# Shaping a minibinder around a tyrosine and its neighboring strands

Our story began with a tyrosine, perched on a short helix in a TonB C-terminal domain-containing protein from Hymenobacter. It offered a binder a ring to lean on, along with a hydroxyl and a backbone for hydrogen bonding. Every structure and binding outcome here was computed, not measured.

Our target: MKYFSLLLLLLPGLPARAQRLVLPSGEYMDTTSARQPPCPTYGVRYYSVQGKYPRSSSTLATEAQAFLRQQKQAYAGSGYVTFRFVIDCAGHRQPRVQVLQTDAQYHDYHFNSALVEALYAYFQTLTEWRVGRLQDKAVNYIAYLTFKIKDGNVVAVVP

Our starting minibinder, 81 residues long: DVLEEFKEFLKMPKNPDDAAVQKKFRNMSDEELEKIAKELKKYNLDDKKEHKKAVKALMKKFGLSKAEATFLTYIYRDASQ

Computed backbone of the complex, before any changes:
Amino acid sequence: MKYFSLLLLLLPGLPARAQRLVLPSGEYMDTTSARQPPCPTYGVRYYSVQGKYPRSSSTLATEAQAFLRQQKQAYAGSGYVTFRFVIDCAGHRQPRVQVLQTDAQYHDYHFNSALVEALYAYFQTLTEWRVGRLQDKAVNYIAYLTFKIKDGNVVAVVP
Amino acid sequence: DVLEEFKEFLKMPKNPDDAAVQKKFRNMSDEELEKIAKELKKYNLDDKKEHKKAVKALMKKFGLSKAEATFLTYIYRDASQ
Repeated sequence: MKYFSLLLLLLPGLPARAQRLVLPSGEYMDTTSARQPPCPTYGVRYYSVQGKYPRSSSTLATEAQAFLRQQKQAYAGSGYVTFRFVIDCAGHRQPRVQVLQTDAQYHDYHFNSALVEALYAYFQTLTEWRVGRLQDKAVNYIAYLTFKIKDGNVVAVVP
Repeated sequence: DVLEEFKEFLKMPKNPDDAAVQKKFRNMSDEELEKIAKELKKYNLDDKKEHKKAVKALMKKFGLSKAEATFLTYIYRDASQ
């Protein structure tokens, strides 16, 4: 028998929808690495595991705007602030958080840092992230929270 | 309003994981997005079987790839929560 089975050369691999958790280039609110956990080193997109935060988008928007109002500062600018982060297989948000900012026309833009820091402070109060499961196995997932800003006010949150 | 949230979710800024798909739908007319939302409204997207049917319907009716249709069904489901 001279034919070698290529199946024997297959390494244990990532699930079909998984991706390796690499650090994308860009701006970060926090670059601290999580050193633990016993989780796999890959993740899926939040929507593959229904990883949306368990609070409605409209409630998040109302809460975020109320949080900004409590800062007793006037904010300006219109556009989008997005946090990109990982929720680990235990449902804990990893400390590394990327921030992406655009104007209302989706061009690169930077809001005043006080607004972004206030949104980040609100974001950090969110601790009810779901455990993501793929085929009944807990996995890491990549999640996003986008704040739509109009004249310095939160008018929507996505997702 | 699910339709308005669906359109808003699709017009969010690029992210490093879905940039190509986001660009396509961010540039799509509101009229075409509304036709897609009308189709998706017909399905219970929390049901695995119905979700699969919705993906196939989008591929057939709007000429979308499986990846594109799957993305839209997830976004619409999120907008409905």

That tyrosine was target Y47, and the binder's fifth helix lay against it. The binder's first helix met target V158 and P159, and the following loop crossed the target's strands. A script chose the mutations, building each candidate on the best so far, the working design.

## The loop across the strands

The first candidate, N15L, was predicted to boost binding and became the working design. Both side chains rested against target Y144, but leucine probably suited the aromatic ring better than a polar amide did.

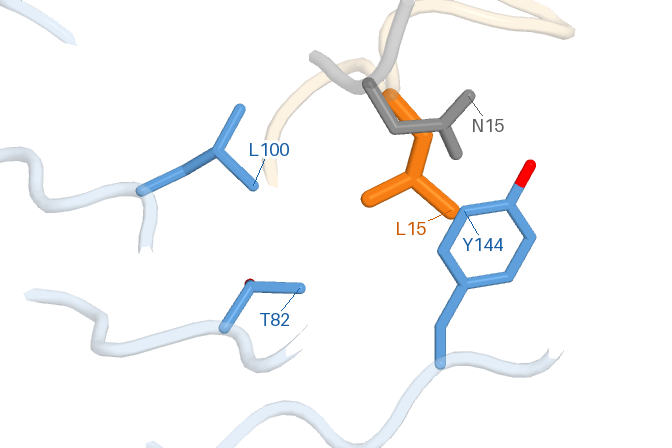
N15L near target T82, L100 and Y144, with the old side chain gray, the new one orange and target residues blue. In every panel, a dashed line is a polar contact in that particular model; the discussion ignores those that don't recur across predictions.

With L15F/Y74A, predicted binding was sharply reduced. The phenylalanine reached beyond target Y144 to residues including T82, R84 and L100, while the alanine in helix 5 kept target Y47 but lost S48, and the binder shifted. Crowding in the loop or the missing tyrosine ring could have been responsible.

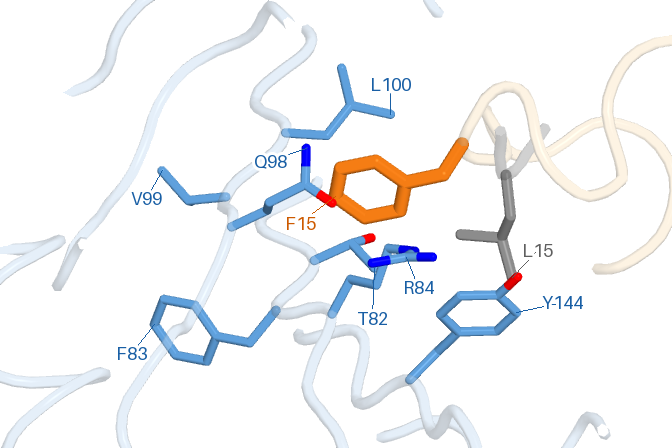
L15F among target T82, R84, L100 and Y144.

For P13M/Y74E, the predicted effect was negative. Binder residue 13 left target Y80 and Y106 for V158 and P159. The glutamate lost target S48 and put a charge against Y47, plausibly a poor substitute for a ring, although the pairing left the cause open.

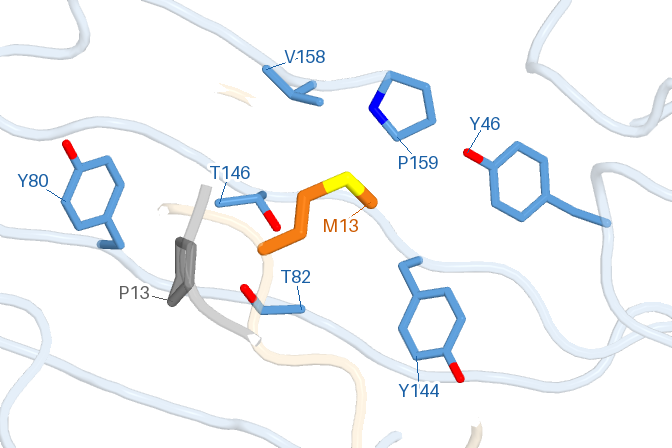
P13M with target Y80, T146, V158 and P159.

## The first helix and its surroundings

E8A/K14I improved predicted binding, and both mutations were carried forward. Alanine gave up a salt bridge to target K148 and only grazed V158, while neither side chain at binder position 14 held a steady contact. The contacts did not explain this gain.

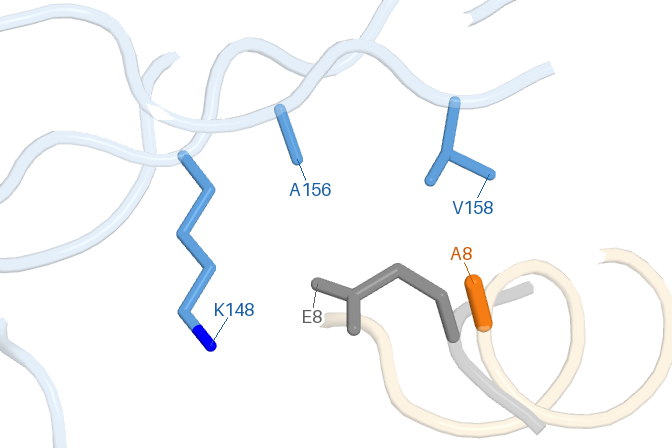
E8A beside target K148, A156 and V158.

Next, A8N/F9M left predicted binding essentially unchanged, so the working design stood. Asparagine, like alanine, hardly reached target V158. Methionine lost the phenylalanine's contact with target K52 but still covered V158 and P159, suggesting that another greasy side chain could serve there.

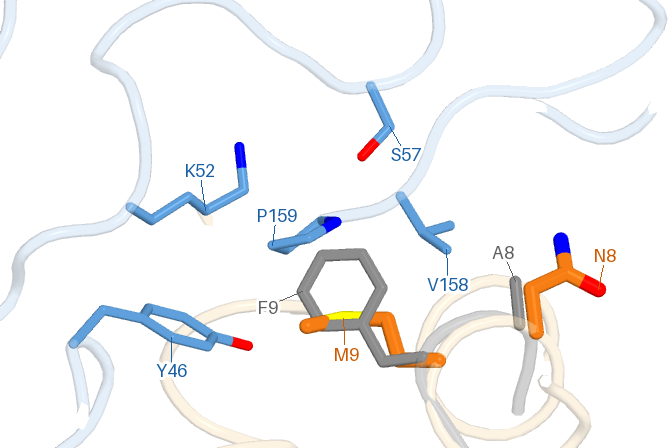
A8N/F9M facing target K52, S57, V158 and P159.

K11F/I75V was predicted to diminish binding greatly. Where lysine had brushed target Y80 and Y106, phenylalanine lay against Y106 and made a backbone hydrogen bond to it. Valine lost a faint contact with target Y46. The binder shifted, and its loop gave up packing against target Y106 and T82, perhaps outweighing the local gain.

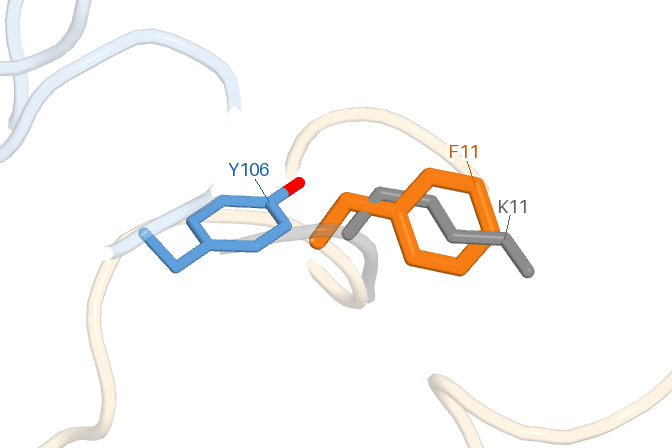
K11F beside target Y106, with the old binder laid onto the new pose.

With F9I/R77K, predicted binding stayed about level, and neither mutation was kept. Isoleucine held target V158 and P159 without reaching K52. Lysine stayed against target Q50 but lacked arginine's hydrogen bond to the Y47 backbone. Preserving hydrophobicity at one position and charge at the other apparently sufficed.

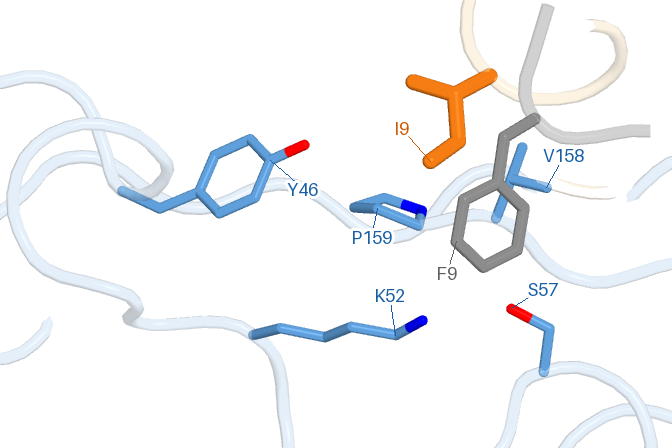
F9I near target K52, V158 and P159.

F9D, on its own, had a strongly negative predicted effect. Aspartate retained target V158 but lost P159 and K52. A short, charged side chain probably covered this nonpolar patch poorly, and paid to shed its water as well.

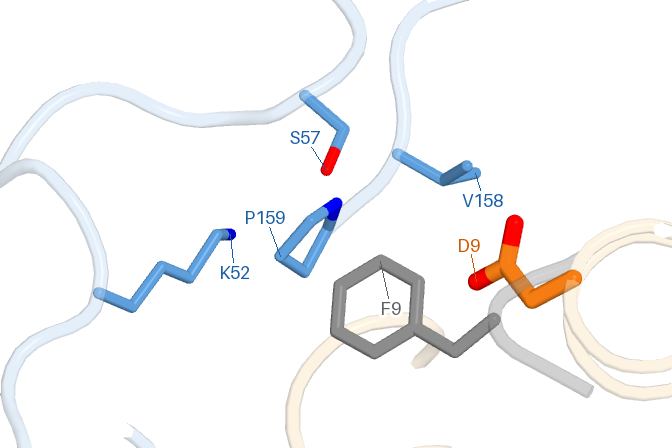
F9D with target K52, S57, V158 and P159.

## The loops and the fifth helix

P13M/D46N was predicted to boost binding and gave us a new working design. Methionine traded proline's contacts with target Y80, T102 and Y106 for V158 and P159, while neighboring binder M12 gained target Y80, K148 and A156. Asparagine formed a hydrogen bond to target Q50, which aspartate had only skimmed. Either mutation could have helped. The result cast suspicion on Y74E in the earlier P13M pairing, though the background had changed too.

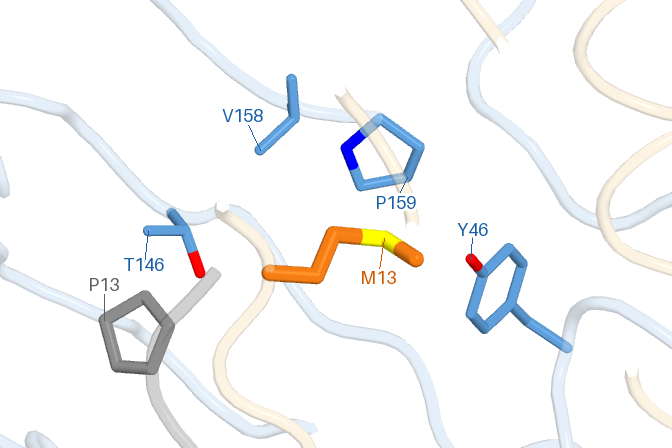
P13M near target Y46, T146, V158 and P159, with the old binder laid onto the new pose.

Predicted binding fell steeply with Y74W/D78T. Binder Y74 had hydrogen-bonded to target R17 and leaned on Y47 and S48, while binder D78 had met target K52. The candidate docked differently, with tryptophan at target T102 and Y106 and threonine at R84 and Y144. The original pair had likely helped to position helix 5.

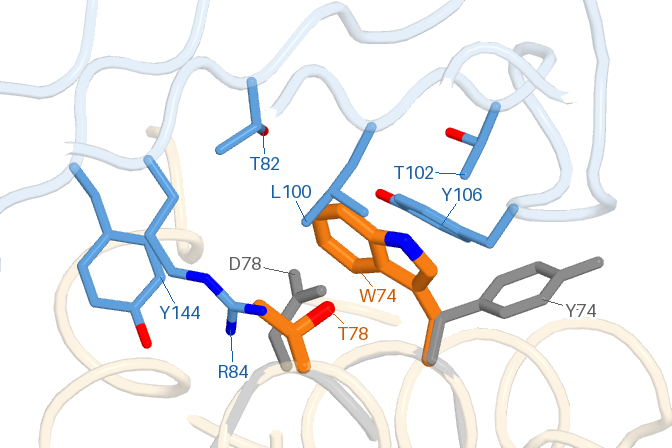
Y74W/D78T near target R84, T102, Y106 and Y144, with the old binder laid onto the new pose.

E5K/D78E also reduced predicted binding substantially. Lysine lost a glancing contact with target S57, and glutamate still met target K52, but binder F9 no longer did. Added positive charge or a longer acid may have disturbed that corner, though the modest contact changes explained little of so large a drop.

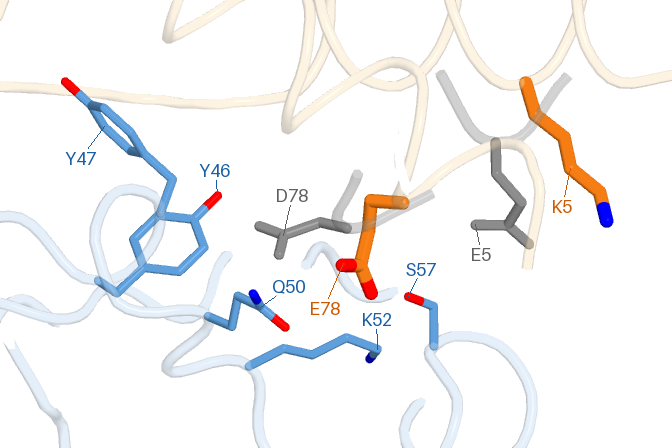
E5K/D78E with target Y46, Q50, K52 and S57.

The predicted effect of N46Q/D78S was negative. Glutamine lost the hydrogen bond to target Q50, and serine left target K52 to hydrogen-bond with Y46. That new bond apparently could not offset a longer amide, the removal of an acid near a lysine, or both.

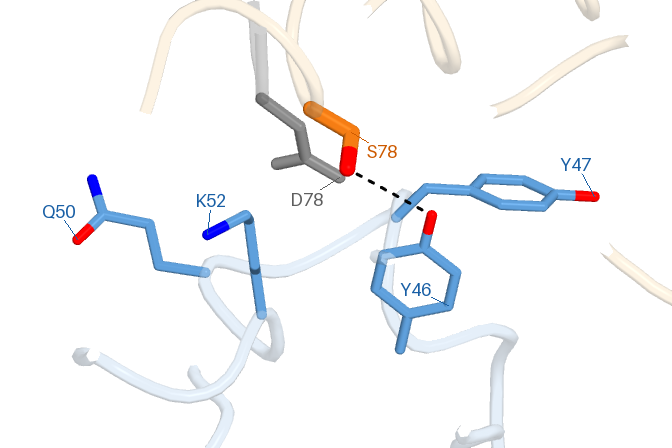
D78S among target Y46, Y47, Q50 and K52.

## Around target Y106 and the V158 patch

K11W was predicted to diminish binding severely. Tryptophan lay against target Y106, but the backbone hydrogen bond that binder K11 made to it in the working design disappeared, and the binder adopted another pose. Together with the K11F candidate, this suggested that a bulky ring here disrupted the wider fit.

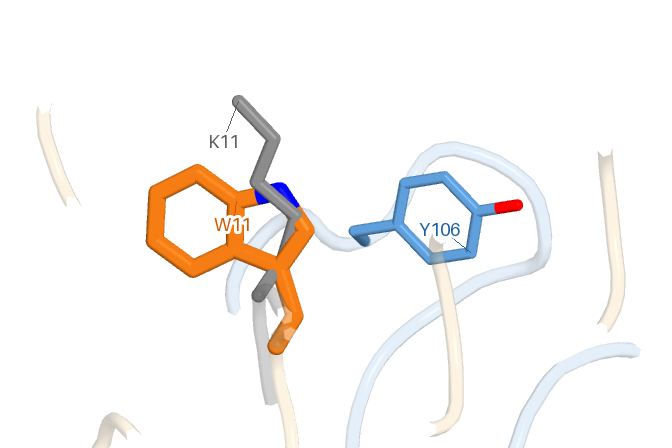
K11W beside target Y106, with the old binder laid onto the new pose.

For I14P/R77M, predicted binding was greatly reduced, and the binder could not be placed reliably. In the working design, binder I14 had come to touch target T82 and Y106, with a backbone hydrogen bond to T146. Proline, rigid and lacking an amide hydrogen, may have broken that arrangement. Methionine also lacked arginine's charge and its means of bonding to the target Y47 backbone.

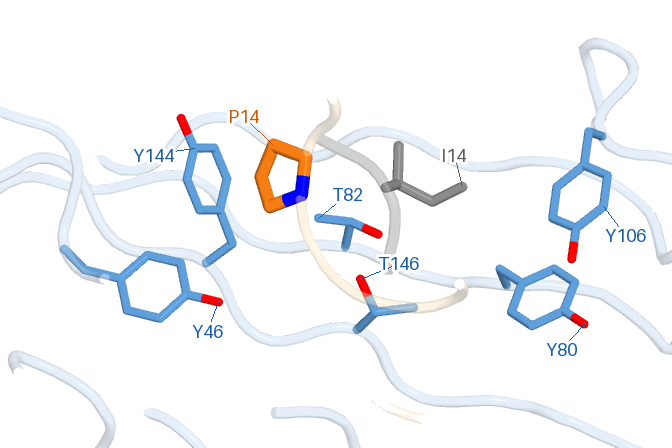
I14P near target T82, Y106 and T146, with the candidate laid onto the earlier design's pose.

F9W left predicted binding much the same and was not adopted. Tryptophan preserved the contacts with target K52, V158 and P159 and added a hydrogen bond to S57. There seemed to be room for the larger ring, but no net reward.

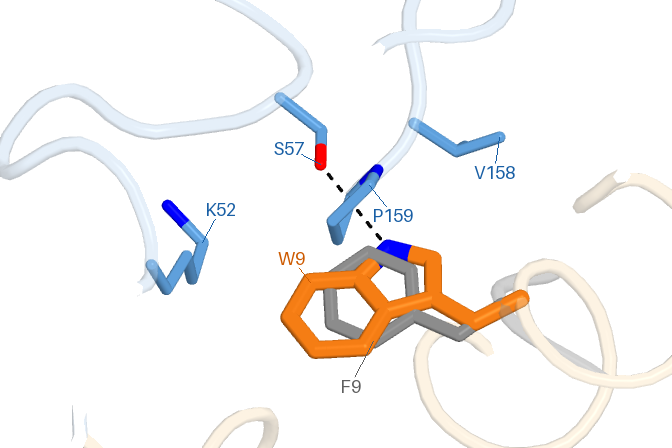
F9W facing target K52, S57, V158 and P159.

F9L/R77V had a large negative predicted effect. Leucine lost target K52 but kept V158 and P159, just as the tolerated methionine and isoleucine had, which made valine the likelier cause. It still touched target Q50 but lost the hydrogen bond to the Y47 backbone. Since the lysine candidate had lost that bond without evident cost, length or positive charge probably mattered more.

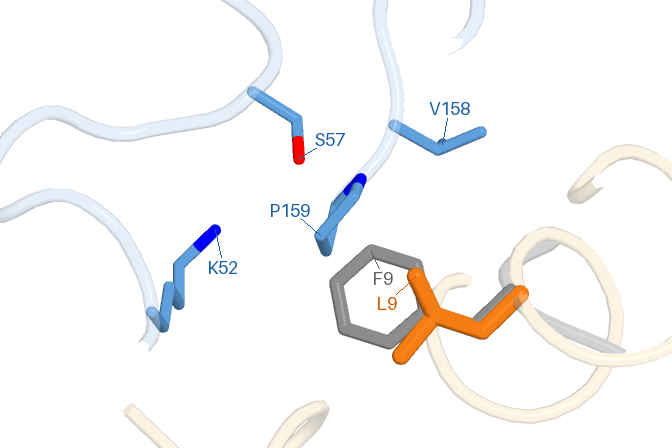
F9L beside target K52, S57, V158 and P159.

R26L alone was predicted to diminish binding sharply. This helix 2 arginine had rested against target Y106, whereas leucine found no lasting partner. The pose shifted, separating binder F9, M13 and I14 from target K52, V158 and Y106, respectively. The arginine may have braced much of the interface.

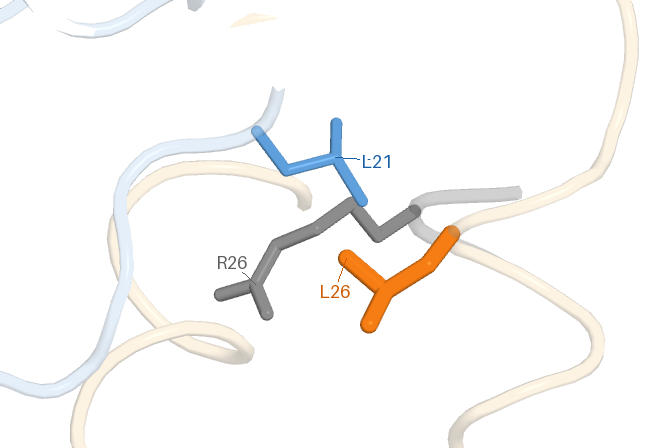
R26L with target L21, the old binder laid onto the new pose.

## The whole interface

The best design came from the P13M/D46N candidate and carried E8A/P13M/K14I/N15L/D46N. Its predicted binding was far better than the starting design's, and its interface was modelled with confidence.

Its sequence: DVLEEFKAFLKMMILPDDAAVQKKFRNMSDEELEKIAKELKKYNLNDKKEHKKAVKALMKKFGLSKAEATFLTYIYRDASQ

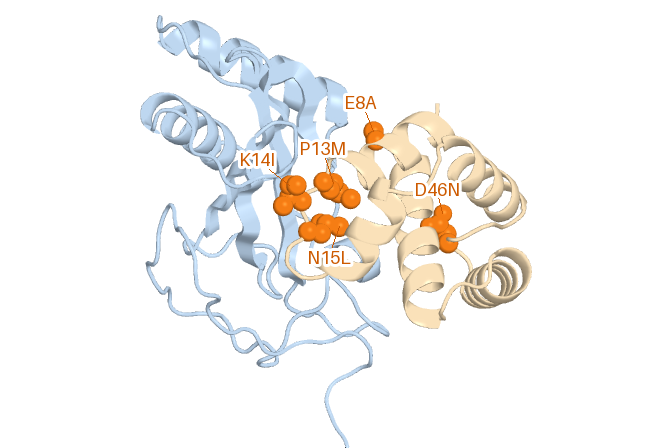
The final complex, with the target pale blue, the binder pale orange and the mutated side chains as orange spheres.

So what did this target want? The predictions favored a hydrophobic binder stretch: F9, M12 and M13 around target V158, I14 with its backbone bonded to target T146, and L15 against target Y144. Position 9 accepted several nonpolar shapes. Binder D17 and D18 formed salt bridges to target R84 and R45, respectively, but were never varied.

Around target Y47, Q50 and K52, the favored binder had tyrosine at 74, a long positive side chain at 77, aspartate at 78 and asparagine at 46, all inferred from paired mutations. Near target Y106, it kept lysine at 11 and arginine at 26.

The clearest things to avoid in the binder, by these predictions, were aspartate at 9, tryptophan at 11 and leucine at 26. With less certainty, they also argued against proline at 14, phenylalanine at 15 and uncharged replacements at 77.